# Side-chain replacements in a minibinder against an archaeal methyltransferase

The surface covered by the starting binder comprised a helix, the loop after it and the nearby N-terminal segment of an archaeal constitutive methylated-DNA--protein-cysteine methyltransferase. The 81-residue minibinder met it with three helices and a strand.

Target sequence: MVSFRCFEENKNTVLDQVRFFVNETDALNYILREKLEIFEDNSLTDCKEILALKELILNYLSGKNFNLFDSIKALNINLAEEEKFTTEFSRNVIKSLINLDRGEKTTYSEIGAKIGSKAYRAIGNVLRKNPLPLIIPCHRVLKKSGDIGGFMGESDKSWQVNLKKNLLKIEESN

Starting binder sequence: MEGLSPEVRERYRRIKEAMARESGSSNFEPLEEFMEEYGSEEAADYVERAMARLRRAARELREALGVSVLVLSARRRPLPP

A model of the two together, with the target as the first chain:
Amino acid sequence: MVSFRCFEENKNTVLDQVRFFVNETDALNYILREKLEIFEDNSLTDCKEILALKELILNYLSGKNFNLFDSIKALNINLAEEEKFTTEFSRNVIKSLINLDRGEKTTYSEIGAKIGSKAYRAIGNVLRKNPLPLIIPCHRVLKKSGDIGGFMGESDKSWQVNLKKNLLKIEESN
Amino acid sequence: MEGLSPEVRERYRRIKEAMARESGSSNFEPLEEFMEEYGSEEAADYVERAMARLRRAARELREALGVSVLVLSARRRPLPP
């Protein structure tokens, strides 16, 4: 289960966070803790960018072949990348990910080679703290062995790792 | 909690039972904090509607995609007074 947390700033829609949940109760606990409203409760039907975002996500997860990051950028939705990735190191890591085509995969060492760094633990921390998973495709980073590895700070036999497997499988379809 | 009507208390009890059944979770702290801050019929309506939407969205996506994916647009706001 995935949520897209948005807010308005200066008449712009800002996508603040993408978050995955194991179930509906986990999502409800987050909503109550953060005191959020669910889209479409009232006059939010006028938010064309949010409706378009929802359609892009559904099309992507159905297996349609396109670049999700670029398509969302085209919707005039502010991802606030510079506020989320404040160091040149973190921005270089993220840039290497968004340049991957759908169905492509990479490793920590390949990212390190592209950005001129052997700080693989620091690369892992950037990926683990990614506030925009799916859109910034940290799920495409595998172990050097080809093993799936962890996802969102979890490893082996977790629902997060199963989600990573499913996302990769969807991206392998046509 | 003592300021809540019996009907509102019963609705929150039912919400807690549904959460326990669906996830096996015992983490009710967010719900209890929400109840203490906003414990009204309007707040209970909000929570029940949110649960219903989350369940529907999860069922629809799970059946179609084999992945539990829910698309929400959420905006940080306090509950209406």

All structures and effects on binding described here came from a predictive model, not from experiments. Each step changed the baseline, meaning the best binder so far, and only improvements were carried forward.

## The helical face and the adjoining loop

The first step replaced D with A at position 45, a third-helix site with no stable target contact. The predicted effect was neutral. Alanine made no lasting contact either, which probably explains why the lost charge mattered little.

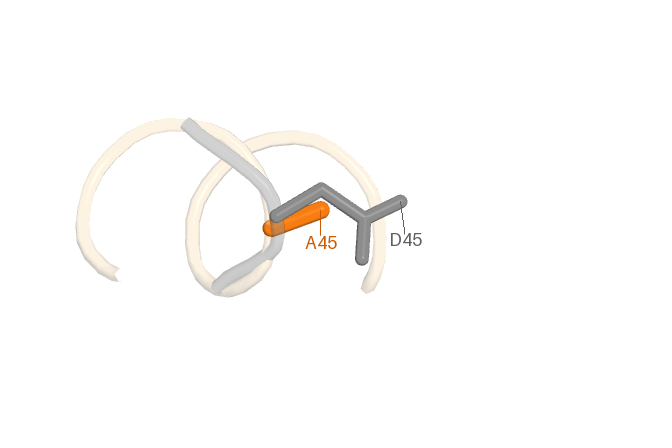
D to A at position 45, with the old side chain gray and the new one orange; target residues, blue in other close-ups, are too distant to appear. In every panel, a dashed line is a polar contact in that particular model; the description keeps to bonds found in a majority of the models.

L to F at position 54 altered a third-helix residue resting against target E24, A27, L28 and I31. The variant was predicted to bind more weakly. It could not be placed reliably on the target, so crowding by the larger ring is only a possible explanation.

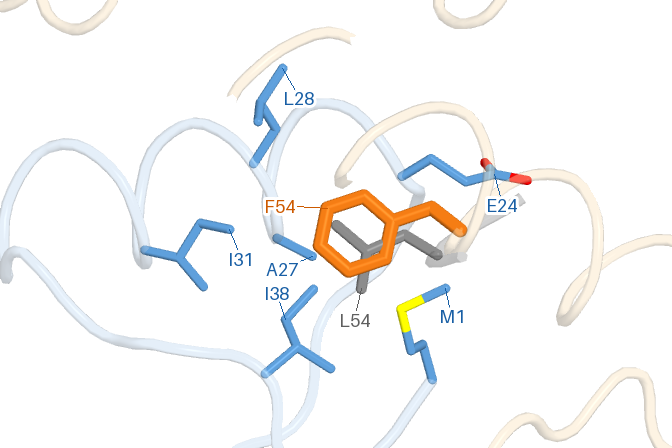
L to F at position 54, with target E24, A27, L28 and I31.

In the same helix, Y to F at position 46 removed a hydroxyl from a residue hydrogen-bonded to the backbone of target L36. This design was predicted to bind better and became the baseline. F46 lay against target I31, suggesting that a purely nonpolar ring suited this hydrophobic patch.

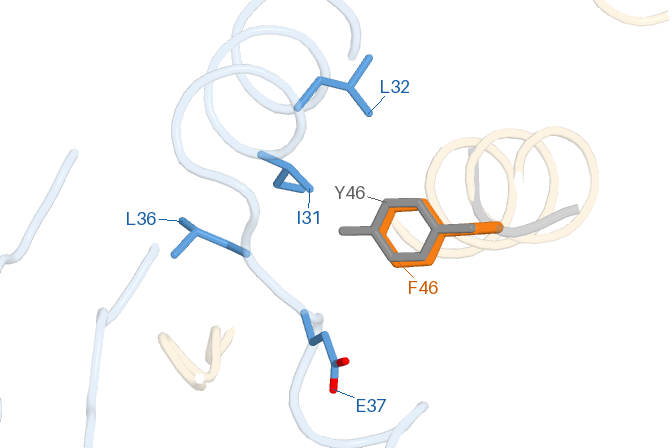
Y to F at position 46, with target I31, L32, L36 and E37.

E to F at position 37, in the second helix, removed the salt-bridge partner of target K35. The predicted effect was negative. No dependable binding arrangement emerged, though trading a charge pair for a hydrophobic ring may have been costly.

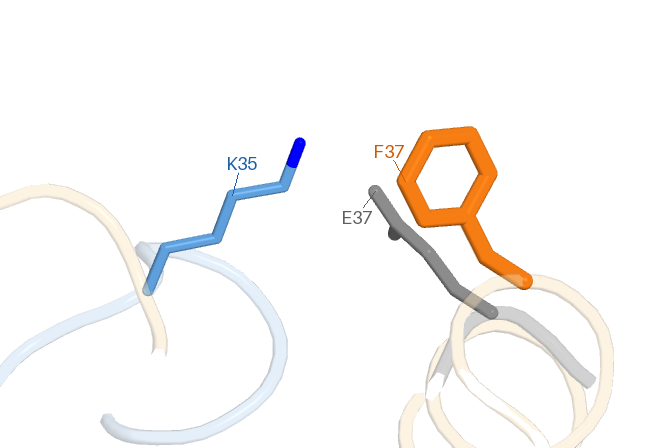
E to F at position 37, beside target K35.

R to P at position 62 changed the loop after the third helix. The arginine had initially paired with target E24 but had no stable partner in the current baseline. The variant was predicted to bind more tightly and was kept. Proline made no persistent contact at this stage, so it may have acted by stiffening the loop.

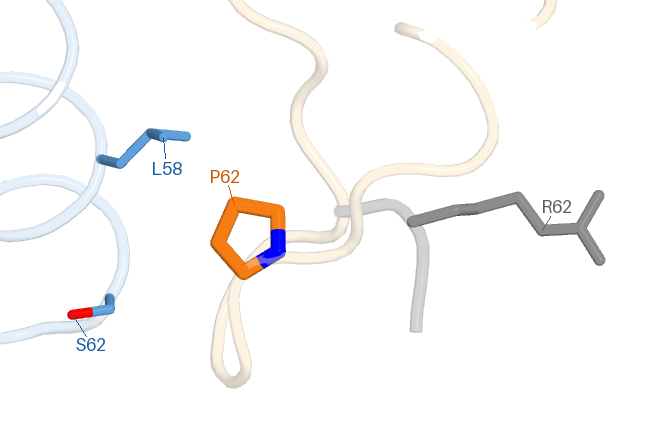
R to P at position 62 near target L58 and S62, with the old binder superposed on the new pose.

## The binder's strand and second helix

A to F at position 74 enlarged a strand residue whose backbone hydrogen-bonded to that of target C6. The design was predicted to bind far more tightly and became the baseline. The binder shifted, and F74 settled among target T13, V14, L15, I50 and L53. Burial of the ring in this largely hydrophobic pocket probably outweighed the lost backbone bond.

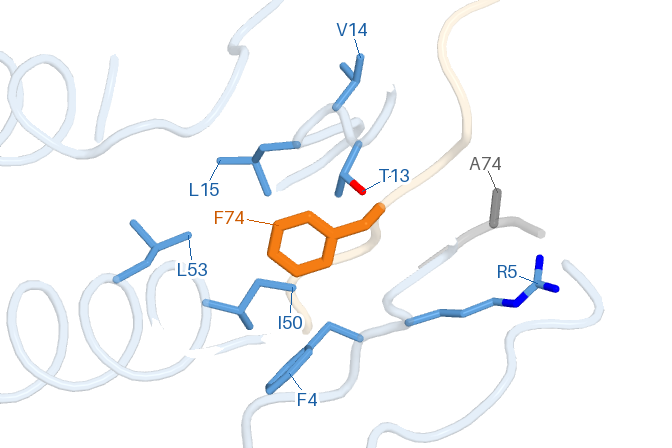
A to F at position 74 with target T13, V14, L15, I50 and L53, the old binder overlaid on the new pose.

F to G at position 74 then removed the side chain occupying that pocket. This variant was predicted to bind worse, so F74 stayed. The binder moved and regained the backbone bond to target C6, which apparently could not compensate for the missing ring.

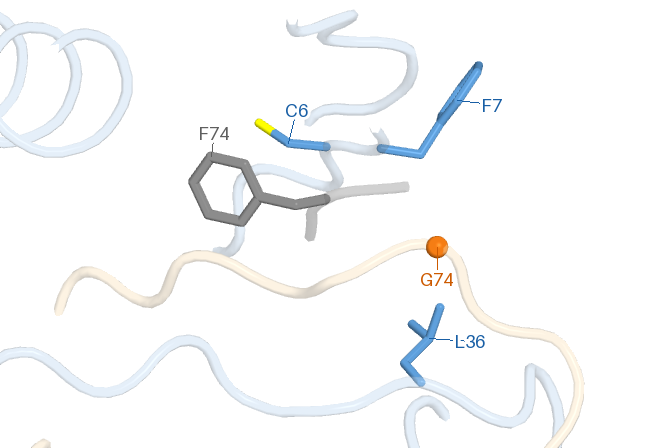
F to G at position 74 with target C6, F7 and L36, the old binder overlaid on the new pose.

The next step combined Y to R at position 38, in the second helix, with R to A at position 76, in the strand. The tyrosine had only grazed target K35, while the arginine lay against target F7. The predicted effect was positive, and both replacements were retained. R38 formed a salt bridge with target E37, and A76 still touched target F7. The new charge pair was a plausible cause, but neither replacement was tested alone.

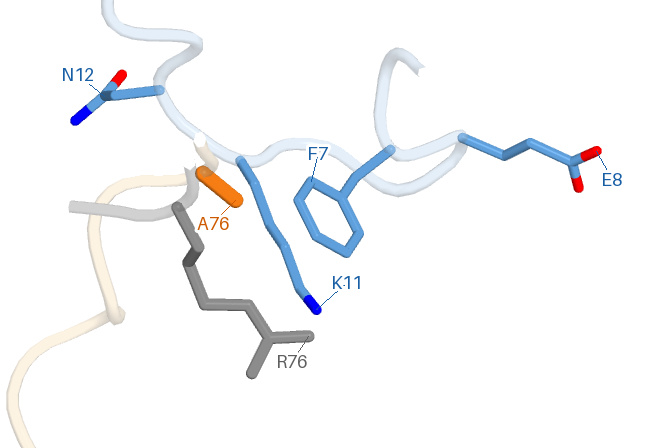
R to A at position 76, with target F7, E8, K11 and N12.

## Contacts on and around the target helix

M to F at position 19, in the first helix, accompanied L to E at position 70, in the strand. M19 had touched target T25 and L28, and L70 target M1 and F20. The design was predicted to bind much more weakly. In a shifted pose, F19 still reached the target helix, whereas E70 kept only its backbone bond to target V2. Lost nonpolar packing may have contributed, although the two effects could not be separated.

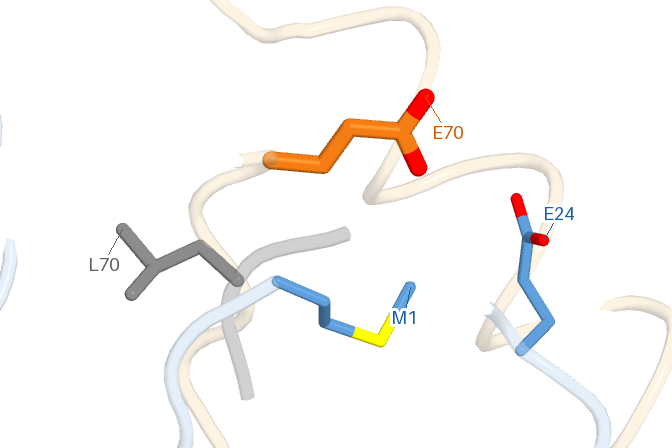
L to E at position 70 with target M1 and E24, the old binder overlaid on the new pose.

R to L at position 55, in the third helix, was paired with L to I at position 61, in the following loop. The former had lightly brushed target E24, and the latter target L58 and L61. The predicted effect was strongly negative. L55 packed against target E24, while I61 remained marginal. Removing a positive charge beside that glutamate may have hurt, but the contacts did not clearly explain so large a loss.

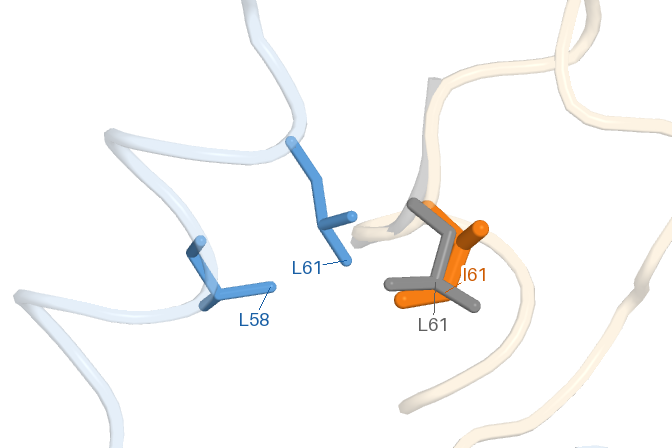
L to I at binder position 61, with target L58 and L61.

P to G at position 30 and V to I at position 47 changed the second and third helices together. P30 had rested on target N29 and R33, and V47 on target L28 and L32. The variant was predicted to bind worse. G30 held no stable contact and I47 retained only target L32, so poorer packing or a more flexible helix could have been responsible.

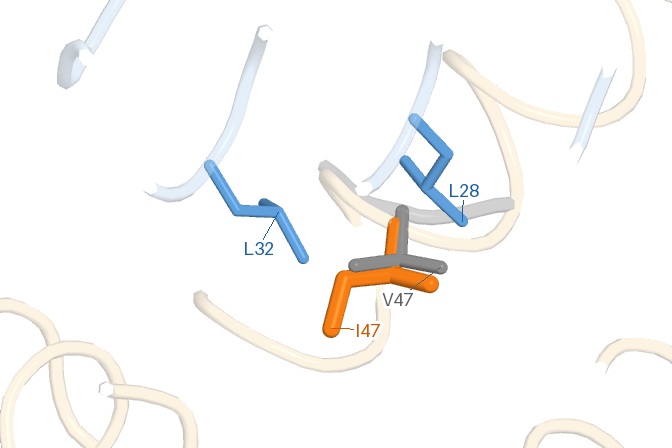
V to I at position 47, with target L28 and L32.

S to T at position 68 and V to E at position 69 altered strand residues that both bonded to the backbone of target F21. V69 also touched target E24 and A27. Predicted binding was about the same, and the baseline stood. The backbone bonds survived, T68 packed against target V22, and E69 against target F21 and A27. Main-chain pairing probably made these sites tolerant.

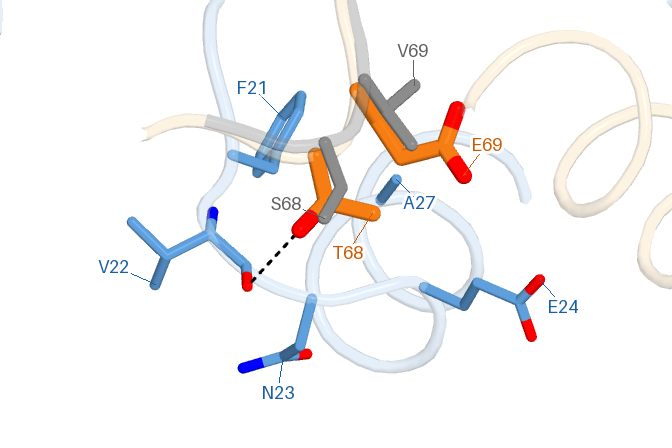
S to T at position 68 and V to E at position 69, with target F21, V22, E24 and A27.

## Along the strand and the target's acidic loop

F to P at position 74 replaced the ring that now lay among target S3, T13, L15, I50 and L53. The design was predicted to bind far worse. The binder shifted, leaving P74 against target F7. Like alanine and glycine, proline did not reach the pocket, and its constrained backbone, lacking an amide hydrogen, may also have disturbed the strand.

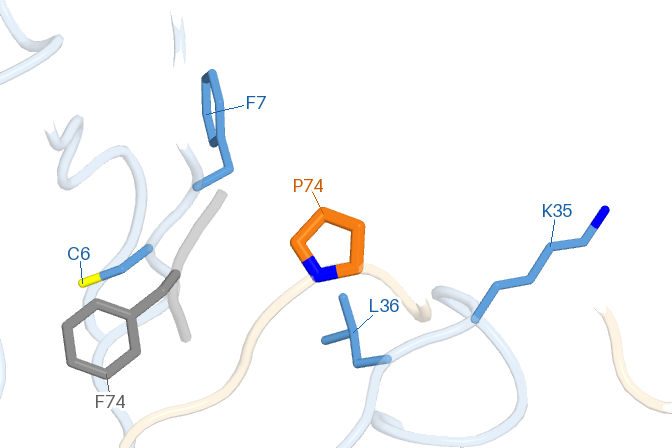
F to P at position 74 with target C6, F7, K35 and L36, the old binder overlaid on the new pose.

R to V at position 53 shortened a third-helix residue that touched target I38 and E40, hydrogen-bonded to the backbone of target F39 and formed a salt bridge with target D41. The predicted effect was neutral. Valine kept the packing without the polar bonds, suggesting that those added little.

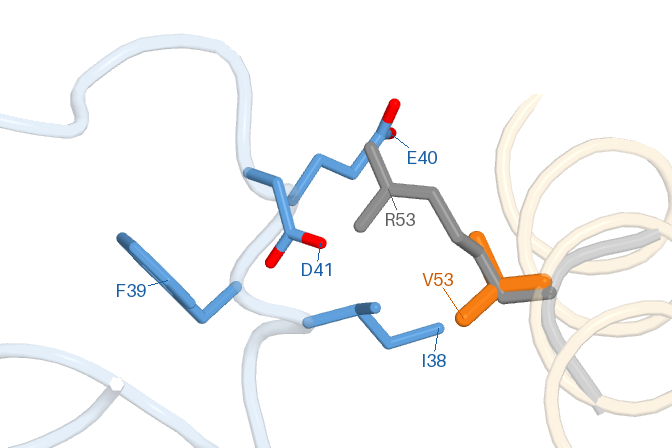
R to V at position 53, with target I38, F39, E40 and D41.

M to K at position 19 came with L to Y at position 70, revisiting the methionine on target T25 and L28 and the leucine on target M1 and F20. The variant was predicted to bind far more weakly. The pose changed, putting K19 against target E34 and near the like charge of target R5. Y70 lost target F20 but hydrogen-bonded to target E24. Either added polar group may have disrupted hydrophobic packing.

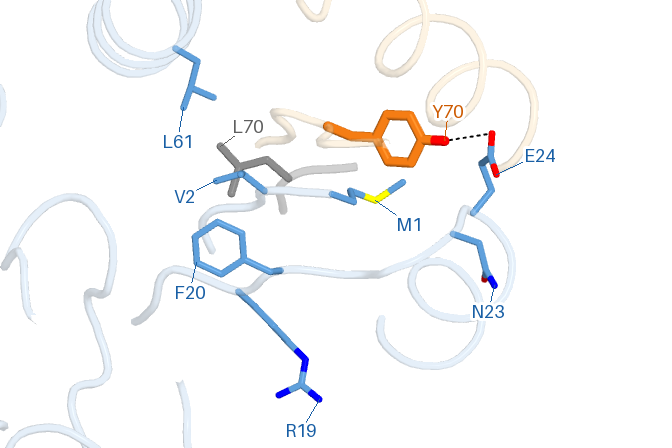
L to Y at position 70, with target M1, V2, F20, N23 and E24.

V to I at position 71 enlarged a strand residue that touched target F21 and paired with the backbone of target R19. Predicted binding was essentially unchanged. Isoleucine additionally reached target A27, Y30 and I31, so valine apparently supplied enough packing already.

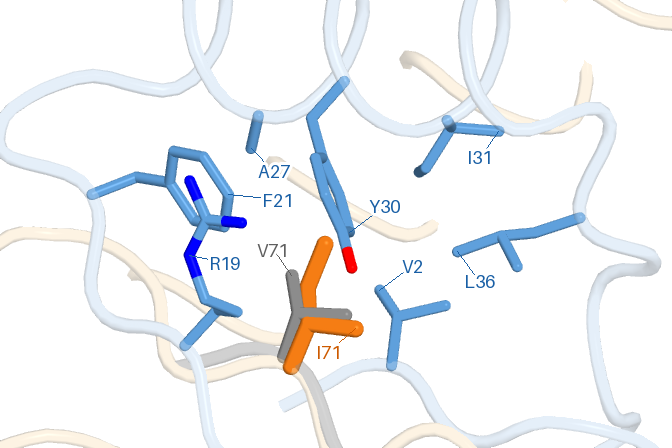
V to I at position 71, with target R19, F21, A27, Y30 and I31.

Just beyond the strand, R to E at position 77 reversed the charge of a residue that formed a salt bridge with target E83 and also contacted target N12 and V14. The predicted effect was neutral. E77 sat near the like charge of target E83 but kept the backbone bond to target N12 and the packing on target V14, which perhaps mattered more.

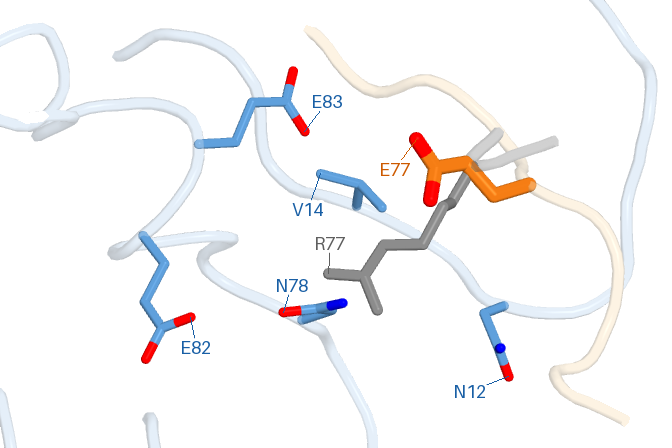
R to E at position 77, with target N12, V14 and E83.

R to L at position 53 again removed the arginine that engaged the target loop from I38 to D41. The design was predicted to bind about as well as the baseline. Leucine touched only target I38, which, as with valine, suggested that the salt bridge was dispensable.

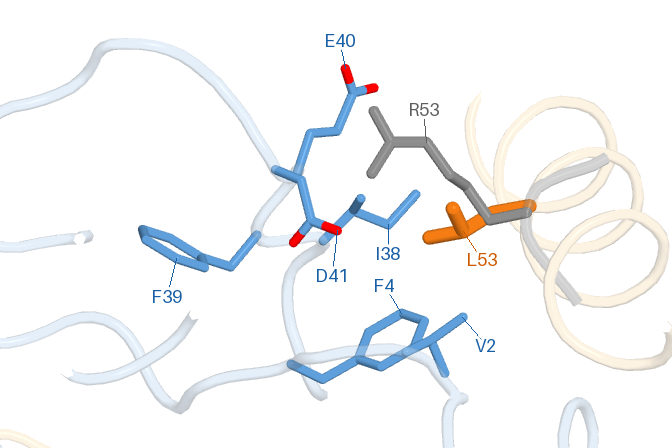
R to L at position 53, with target I38, F39, E40 and D41.

## The interface as a whole

The best design carried Y to R at position 38, Y to F at position 46, R to P at position 62, A to F at position 74 and R to A at position 76. It was predicted to bind far better than the starting binder, with a confidently modelled interface.

Final binder sequence: MEGLSPEVRERYRRIKEAMARESGSSNFEPLEEFMEERGSEEAADFVERAMARLRRAARELPEALGVSVLVLSFRARPLPP

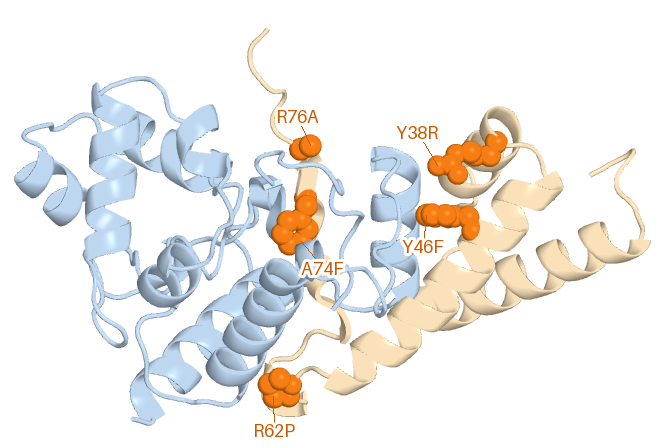
The final complex, with the target pale blue, the binder pale orange and side chains that differ from the start as orange spheres.

Above all, the predictions favored a large hydrophobic ring at binder position 74, in the pocket lined by target T13, L15, I50 and L53, on a strand paired with the target's backbone. They also favored nonpolar residues against target L28, I31 and L32, notably phenylalanine at position 46 and leucine at position 54, along with proline at loop position 62. Glutamate at position 37 suited target K35. Evidence for binder R38 and A76, and for keeping binder M19, P30, V47, R55, L61 and L70, came only from paired replacements.

Positions 45, 53, 68, 69, 71 and 77 tolerated the replacements tried without predicted gain. The predictions disfavored a small residue or proline at position 74, phenylalanine at position 37 or 54, and charged or aromatic replacements made together at positions 19 and 70.